The target was a bacterial DUF7336 domain-containing protein.

Target sequence: MNKVYTLSHKHTFEDEHIDEKLIGVFSSKDEALNELENYKKLEGFRDYLGGFYIQECVIDKIDNSVLNELIKTLQSDLLA

Starting antibody Fv, with heavy (HC) and light (LC) chains each numbered sequentially: VH: QVQLVQSGAELKKPGSSVKVSCKASGYTFTDDYMNWVKQAPGQGLEWIGRIYPYDDGTHYNQDFKDKATLTVDKSTNTAYMELSSLRSEDTAVYYCAREDNLFPRDWGQGTLVTVSS VL: DIQMTQSPSTLSASVGDRVTITCKASENVNTILSWYQQKPGKAPKLLIYGADSLQTGVPSRFSGSGSGTDFTLTISSLQPDDFATYYCGQGLSLTPTFGQGTKVEVK

Structure prediction before any mutation:
């Protein structure tokens, strides 16, 4: 079963708006951690380490929550 | 490979200060945070702080912000930790450790600091 | 600060036993959790990083599992070299913290 790992960073600002970035998709957790190593040193990230998260995703298997977010995003883009 | 070589054991009187060194080799010194960790006799590990040698940026454990000062000398690839106003509870082994993937990964051999009258 | 609580504090075991040590975090640390082995008079040695990734040179009888707040280190068949103290540590917050340690000793 093929798996991929996403690395993301979520930052909640003082006015409570949220900036969430997908940093990359990797074939292994080690590759995701290695890229996290590079990002944790950058301004904008180095003082907000708690925003990093890694998520395992299985290729060719749809998680309903992931699918629902994709549909919502695509519908928004098409209507815009 | 990565080596962290720390300065030797220190015997200090209360009220004095000590500066422990950690000379790094086997990697680019400015690429990674250097961490410092305390282990009192028979006790667990307590994180003191870390310094990013590229720009001297630091993070300190609140419990150590008035005790420890972290510096680096990039020309000698050496990190330093200075402990001030030494007291008996500062008696411990102090480790430097190179951070990799948000984890202290490569550790120095430790420096025993003993504080006694 | 994120508190890390290990269980048990001391564990008596024999060579060949399956050993399980747990670590609970007071807040979500995702997978940014490490396991260290320490023998008397020696520096800690990294065993597991990223909750379940085996450090190079560490025997495959060591494994890690978990994410979020509940983590486990397992030694599948305890060897004489494995009698030591084990620590978990989280690196996600700006103040990394360690568990209090688990001493694995001869039964």
């Amino acid at each position: 079963m093929n798996k991929v790992y996403t690395l993301s960073h979520k930052h909640t600002f003082e006015d409570e708006h949220i900036d969430e970035k997908l940093i990359g998709v990797f074939s292994s957790k080690d590759e995701a951690l290695n890229e996290l190593e590079n990002y944790k040193k950058l301004e904008g990230f180095r003082d907000y380490l708690g925003g990093f998260y890694i998520q395992e995703c299985v290729i060719d298997k749809i998680d309903n929550s992931v699918l629902n977010e994709l549909i919502k995003t695509l519908q928004s883009d098409l209507l815009a | 490979q990565v080596q962290l070589v720390q300065s030797g054991a220190e015997l200090k009187k209360p009220g004095s200060s000590v500066k422990v060194s950690c000379k790094a080799s086997g990697y680019t010194f400015t690429d990674d945070y250097m961490n410092w960790v305390k282990q009192a006799p028979g006790q667990g590990l307590e994180w003191i702080g870390r310094i990013y040698p590229y720009d001297d940026g630091t993070h300190y454990n609140q419990d150590f912000k008035d005790k420890a000062t972290l510096t680096v000398d990039k020309s000698t690839n050496t990190a330093y930790m200075e402990l001030s106003s030494l007291r008996s509870e500062d008696t411990a082994v102090y480790y430097c450790a190179r951070e990799d993937n948000l984890f202290p990964r490569d550790w120095g051999q430790g420096t025993l600091v003993t504080v006694s009258s | 600060d994120i508190q890390m609580t290990q269980s048990p504090s001391t564990l008596s075991a024999s060579v060949g036993d399956r050993v399980t040590i747990t670590c609970k975090a007071s807040e979500n640390v995702n997978t940014i959790l490490s396991w260290y082995q320490q023998k008397p008079g020696k520096a800690p040695k990294l065993l597991i990083y990223g909750a379940d990734s085996l450090q190079t040179g560490v025997p495959s009888r060591f494994s890690g599992s978990g994410s979020g707040t509940d983590f486990t280190l397992t030694i599948s068949s305890l060897q004489p070299d494995d009698f030591a103290t084990y620590y978990c540590g989280q690196g996600l917050s700006l103040t990394p913290t360690f568990g209090q340690g688990t001493k694995v000793e001869v039964k």

All structures and binding effects described here were predicted by computation, not measured in a laboratory.

## Mutant 1

LC Thr31Trp + LC Leu94Tyr replaced a CDR-L1 threonine that grazed target Lys29 and Ile54 and a CDR-L3 leucine that rested against target Asp47 and Leu49. The pair was predicted to be harmful, and the starting design remained the baseline. No reliable pose emerged, so contacts could not explain the result.

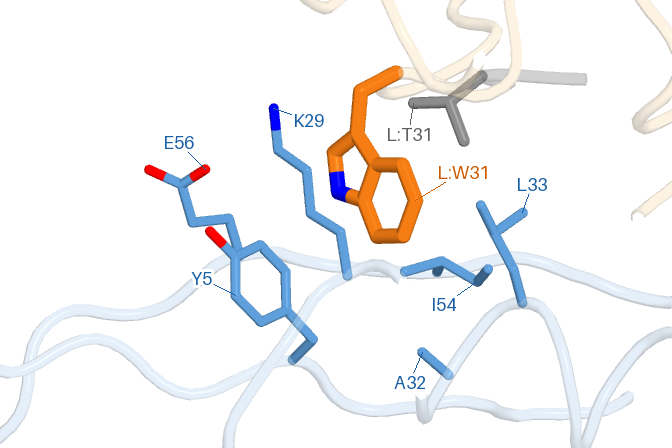
LC Thr31Trp (old side chain gray, new orange) near target residues (blue) including Lys29, Leu33 and Ile54. In every panel, a dashed line is a polar contact in that particular model; the text follows the consensus of the predictions, so the two can differ.

## Mutant 2

HC Asp32Gln + HC Leu102Ile altered CDR-H1 and CDR-H3. The aspartate had formed a salt bridge with target Lys41 but sat near the similarly charged Glu37, while the leucine had contacted target Leu36, Lys40 and Leu49. Predicted to be helpful, the pair became the baseline.

HC Gln32 only brushed target Lys41, and HC Ile102 met target Leu33 and Leu36 while hydrogen-bonding to Glu37 through its backbone. HC Tyr33 also engaged target Lys40 and Lys41. Reduced charge repulsion and a better helix fit may both have contributed.

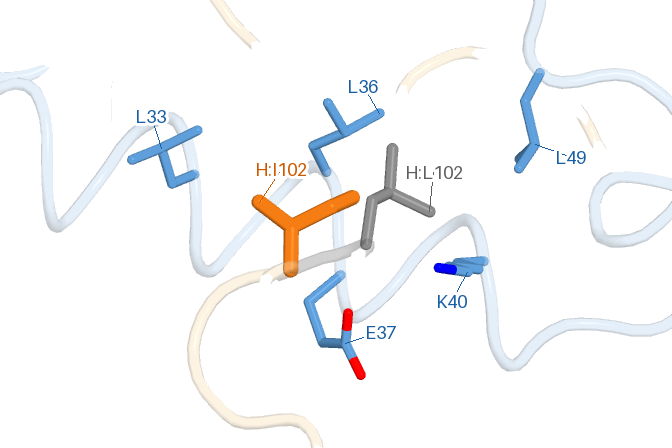
HC Leu102Ile with target Leu33, Leu36, Glu37, Lys40 and Leu49.

## Mutant 3

LC Asn30Arg + LC Gly50Ala changed two hydrogen-bonding residues. The CDR-L1 asparagine had lain against target Tyr53 and bonded to the Ile54 backbone, and the CDR-L2 glycine's backbone had bonded to target Lys29. The combination was predicted to be severely damaging and was discarded. It could not be placed confidently on the target, leaving the cause unclear.

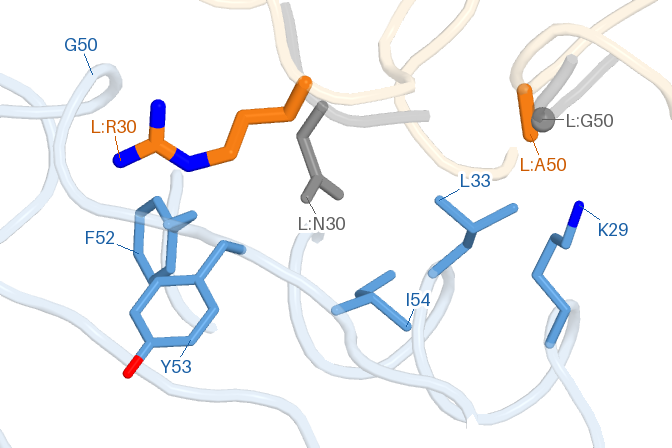
LC Asn30Arg + LC Gly50Ala near target Lys29, Leu33, Tyr53 and Ile54.

## Mutant 4

HC Gly57Tyr added a side chain in CDR-H2, where glycine had scarcely reached target Arg46. This mutant was expected to be a much stronger binder and became the baseline.

The tyrosine lay against target Arg46 and Asp47, hydrogen-bonding to Asp47 and the Arg46 backbone, while HC His59 gave up its contacts there. A broad ring with a polar tip probably suited this charged loop by providing packing and hydrogen bonds together.

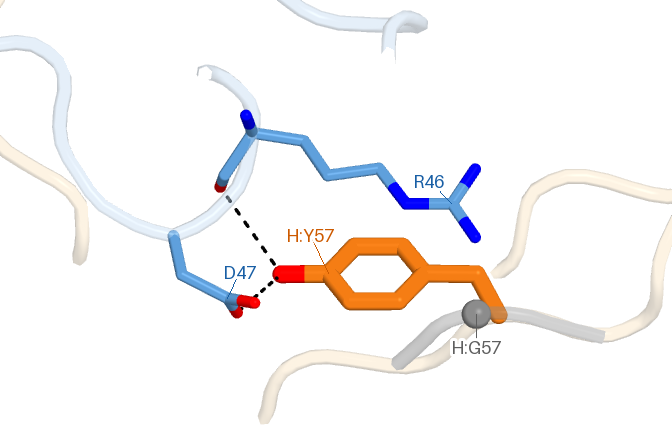
HC Gly57Tyr with target Arg46 and Asp47.

## Mutant 5

HC Tyr52Asn + LC Tyr49Gly removed two rings. The first, in CDR-H2, had contacted target Lys41; the second, in the framework, had covered target Asp30 and Leu33 and hydrogen-bonded to Asp30. The changes were predicted to be very harmful, and the baseline stood.

HC Asn52 hardly reached target Lys41, and LC Gly49 made no stable contact. Lost aromatic packing was the likely cause, although neither site was tested alone.

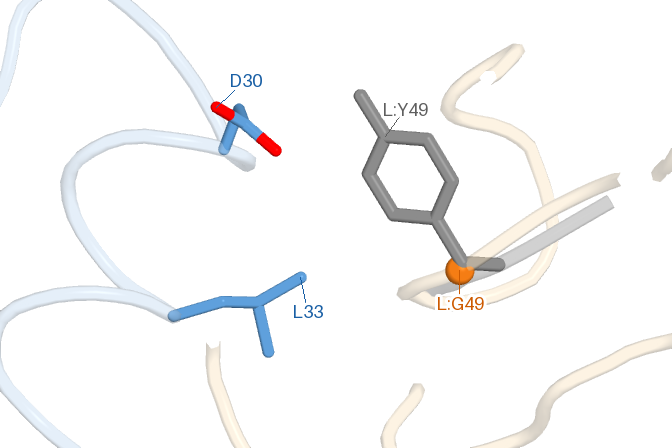
LC Tyr49Gly with target Asp30 and Leu33.

## Mutant 6

HC Asn101Ser + LC Gly50Leu replaced a CDR-H3 asparagine that touched target Leu33 and Asn34 and bonded to the Asp30 backbone, along with the glycine bonded to target Lys29. A much weaker binder was expected, and neither change was kept.

The serine's backbone bonded to target Glu37 and Lys40. The leucine contacted target Lys29, Leu33 and Ile54 but lacked the glycine's hydrogen bond. Either a shifted CDR-H3 or crowding at CDR-L2 could have been responsible.

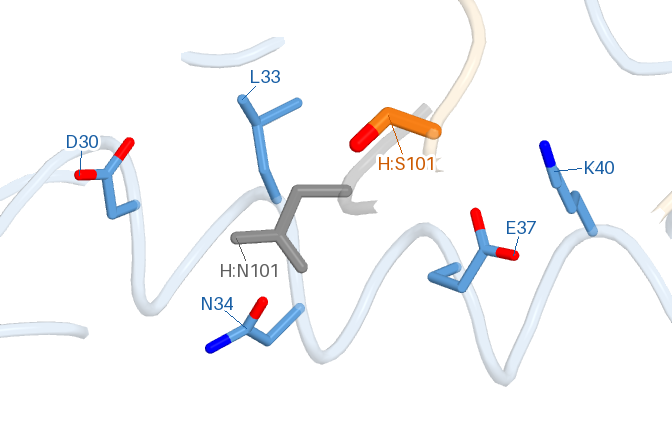
HC Asn101Ser with target Asp30, Leu33, Asn34, Glu37 and Lys40.

## Mutant 7

LC Asn30Trp changed only the asparagine that engaged target Tyr53 and the Ile54 backbone. It was predicted to be damaging and was not retained. Tryptophan rested on target Tyr53 and Gln55 without the backbone hydrogen bond, suggesting that extra surface could not replace that polar contact.

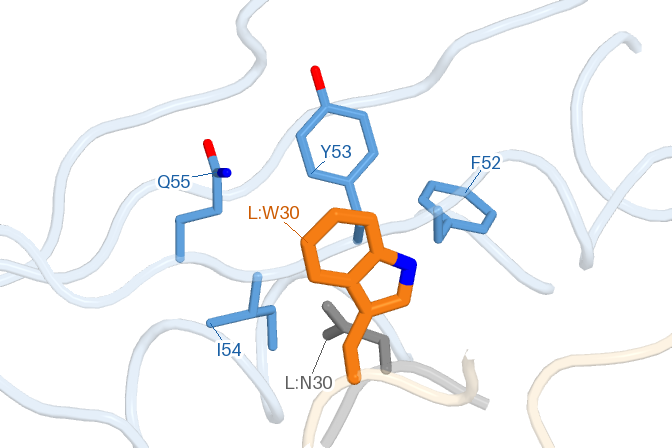
LC Asn30Trp with target Phe52, Tyr53, Ile54 and Gln55.

## Mutant 8

HC Phe103Tyr + LC Asn30Thr altered the same asparagine and a CDR-H3 phenylalanine that touched target Leu33. The baseline held, as the pair was predicted to be highly damaging.

The tyrosine still contacted target Leu33, and the threonine kept target Tyr53 but made no bond to Ile54. That loss again offered an explanation, though a hydroxyl near the hydrophobic leucine may also have been costly.

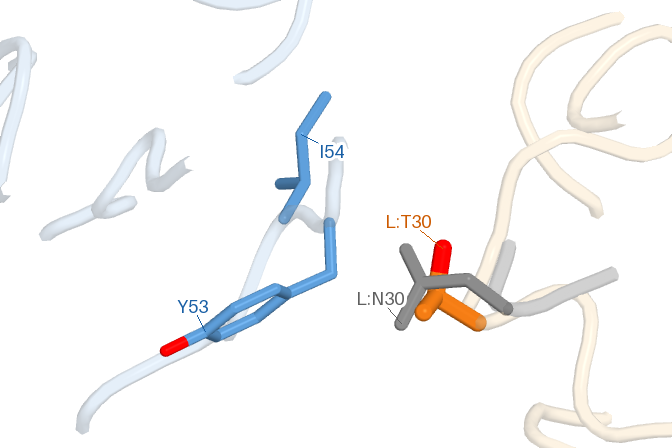
LC Asn30Thr with target Tyr53 and Ile54.

## Mutant 9

HC Tyr57Arg exchanged the ring on target Arg46 and Asp47 for a flexible, positive side chain. This change was predicted to be very harmful and was dropped.

The antibody adopted a different pose, with the arginine hydrogen-bonded to target Ser28 and salt-bridged to Glu31. The move suggested that arginine could not take over tyrosine's role at the original loop.

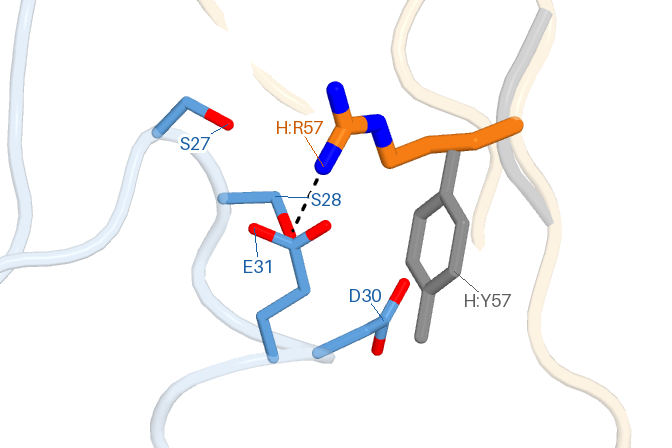
HC Tyr57Arg near target Ser28 and Glu31, with the old binder overlaid on the new pose.

## Mutant 10

HC Asp55Trp + HC Tyr57Asp replaced the same tyrosine and a CDR-H2 aspartate that formed a salt bridge with target Arg46. The mutant was expected to be a far weaker binder and was set aside.

The pose changed again: the tryptophan contacted target Ser27 and bonded to its backbone, while the new aspartate grazed target Ser28. Removing two partners of target Arg46 probably released that loop.

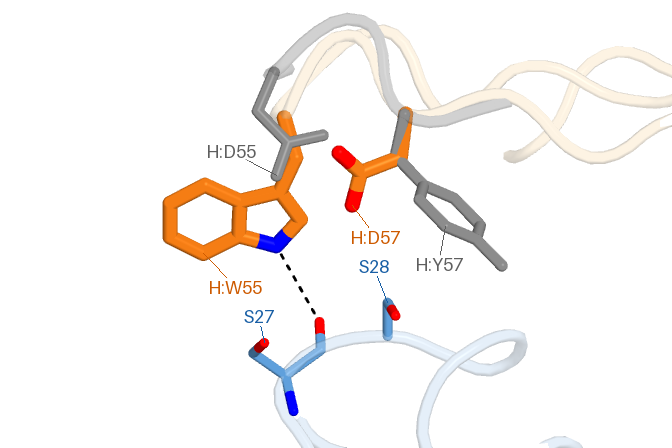
HC Asp55Trp + HC Tyr57Asp near target Ser27 and Ser28, with the old binder overlaid on the new pose.

## Mutant 11

HC Tyr33Asp + LC Ser53Glu introduced two acids. The CDR-H1 tyrosine had contacted target Lys40 and Lys41 and bonded to the Lys40 backbone; the CDR-L2 serine had brushed target Lys29. The pair was predicted to be tolerated, with no clear gain, so the baseline was unchanged.

HC Asp33 sat near the negative target Glu37, while LC Glu53 lay against target Lys29. New hydrogen bonds from HC His59 and HC Asn101 may have helped offset the losses.

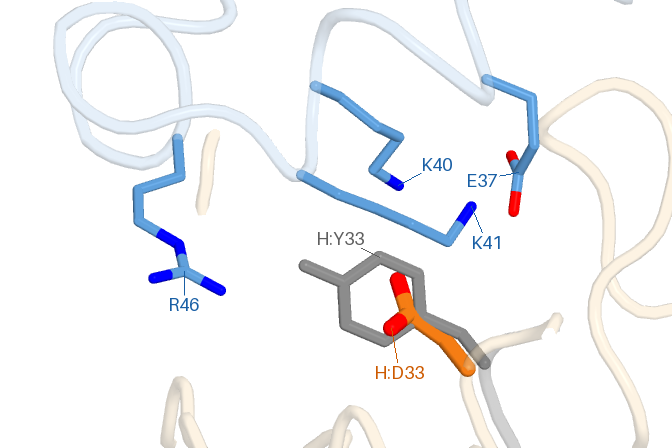
HC Tyr33Asp with target Glu37, Lys40, Lys41 and Arg46.

## Mutant 12

HC Asn101Lys + LC Thr31Ile changed the asparagine beside target Asp30, Leu33 and Asn34 and the threonine just within reach of target Ile54. Together they were predicted to be advantageous, and both entered the baseline.

The lysine lay along the same three residues without a salt bridge. The isoleucine settled against target Lys29 and Ile54, and LC Ser53 gained a hydrogen bond to target Lys29. Fuller packing at either site plausibly explained the gain.

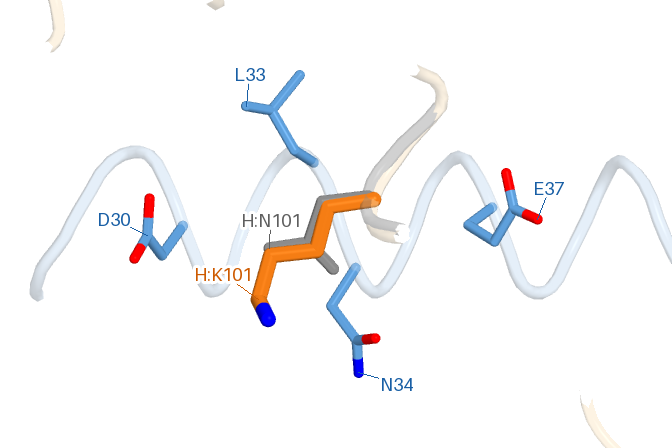
HC Asn101Lys with target Asp30, Leu33, Asn34 and Glu37.

## Mutant 13

HC Tyr57Gln + LC Gly50Ala replaced the tyrosine on target Arg46 and Asp47 and the glycine bonded to target Lys29. The result was expected to be a weaker binder and was not carried forward.

Alanine preserved the backbone bond and added packing on target Lys29, whereas glutamine touched only target Arg46. Losing target Asp47 was a plausible cause, but a cost from alanine could not be excluded.

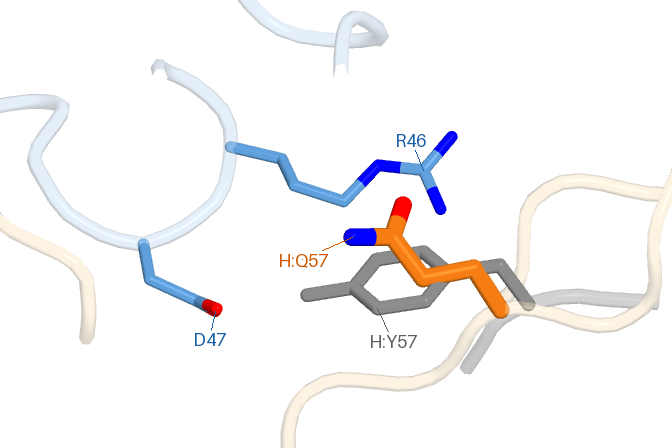
HC Tyr57Gln with target Arg46 and Asp47.

## Mutant 14

LC Ile31Leu + LC Ile32Trp altered CDR-L1 neighbors, the first resting on target Lys29 and Ile54, the second skimming target Leu33, Leu36 and Ile54. Predicted to be strongly damaging, the pair was rejected.

Leucine kept the same partners, while tryptophan contacted target Leu33, Leu36, Phe52, Tyr53 and Ile54 and bonded to the Phe52 backbone. These richer contacts did not explain the outcome. The added bulk may have shifted the interface, since HC Asp100 now approached the like-charged target Glu37.

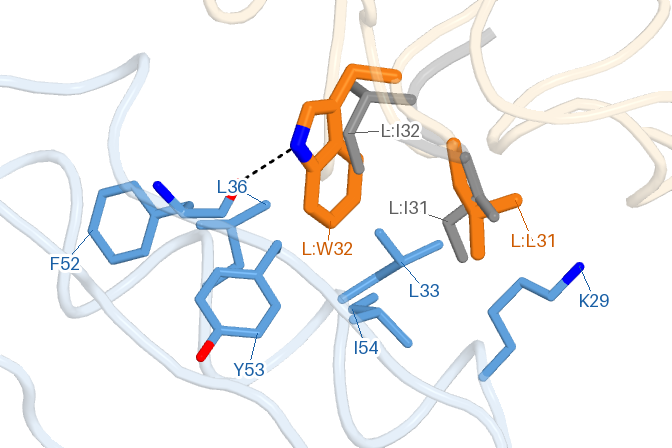
LC Ile31Leu + LC Ile32Trp with target Lys29, Leu33, Leu36, Phe52, Tyr53 and Ile54.

## Mutant 15

HC Arg50Ser + HC Ile102Val shortened a CDR-H2 arginine lying against the similarly positive target Lys40 and the isoleucine on target Leu36 and Glu37. The changes were predicted to be harmless but offered no clear benefit, and the baseline stayed.

Serine made no lasting contact, while valine retained the isoleucine's interactions and also touched target Leu33. Relief of repulsion may have balanced the lost arginine packing.

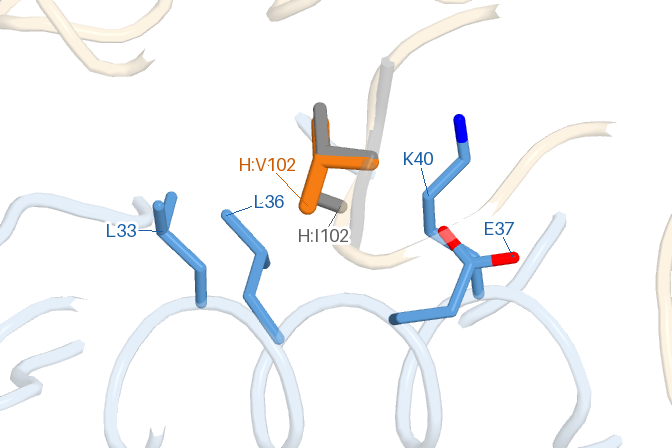
HC Ile102Val with target Leu33, Leu36, Glu37 and Lys40.

## Final design and target preferences

The best design was mutant 12, carrying HC Asp32Gln + HC Gly57Tyr + HC Asn101Lys + HC Leu102Ile + LC Thr31Ile. Its interface was confidently modelled, and it was expected to be a much stronger binder than the starting antibody.

Final sequence: VH: QVQLVQSGAELKKPGSSVKVSCKASGYTFTDQYMNWVKQAPGQGLEWIGRIYPYDDYTHYNQDFKDKATLTVDKSTNTAYMELSSLRSEDTAVYYCAREDKIFPRDWGQGTLVTVSS VL: DIQMTQSPSTLSASVGDRVTITCKASENVNIILSWYQQKPGKAPKLLIYGADSLQTGVPSRFSGSGSGTDFTLTISSLQPDDFATYYCGQGLSLTPTFGQGTKVEVK

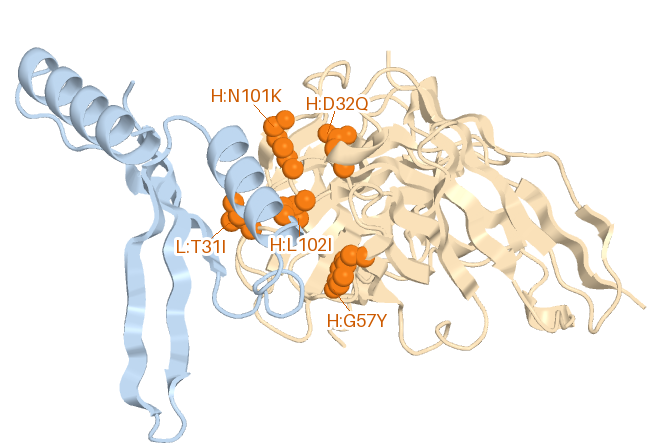
The final complex, with the target pale blue, the binder pale orange and side chains differing from the start as orange spheres.

The predictions most clearly favored tyrosine at HC 57, covering target Arg46 and Asp47 beside the HC Asp55 salt bridge, and asparagine at LC 30, bonding to the target Ile54 backbone. Along the target's helical face, paired changes supported neutral glutamine at HC 32, lysine at HC 101, isoleucine or valine at HC 102 and isoleucine at LC 31. They also favored keeping HC Tyr52, HC Phe103, LC Tyr49 and LC Gly50. HC Glu99 and LC Asp52 formed salt bridges with target Lys40 and Lys29, respectively, but were never varied.

The predictions disfavored stripping out HC Tyr52 and LC Tyr49 together, replacing HC Tyr57 or LC Asn30, and every mutant that enlarged LC Gly50 or put tryptophan in CDR-L1, even when the larger residue touched more of the target.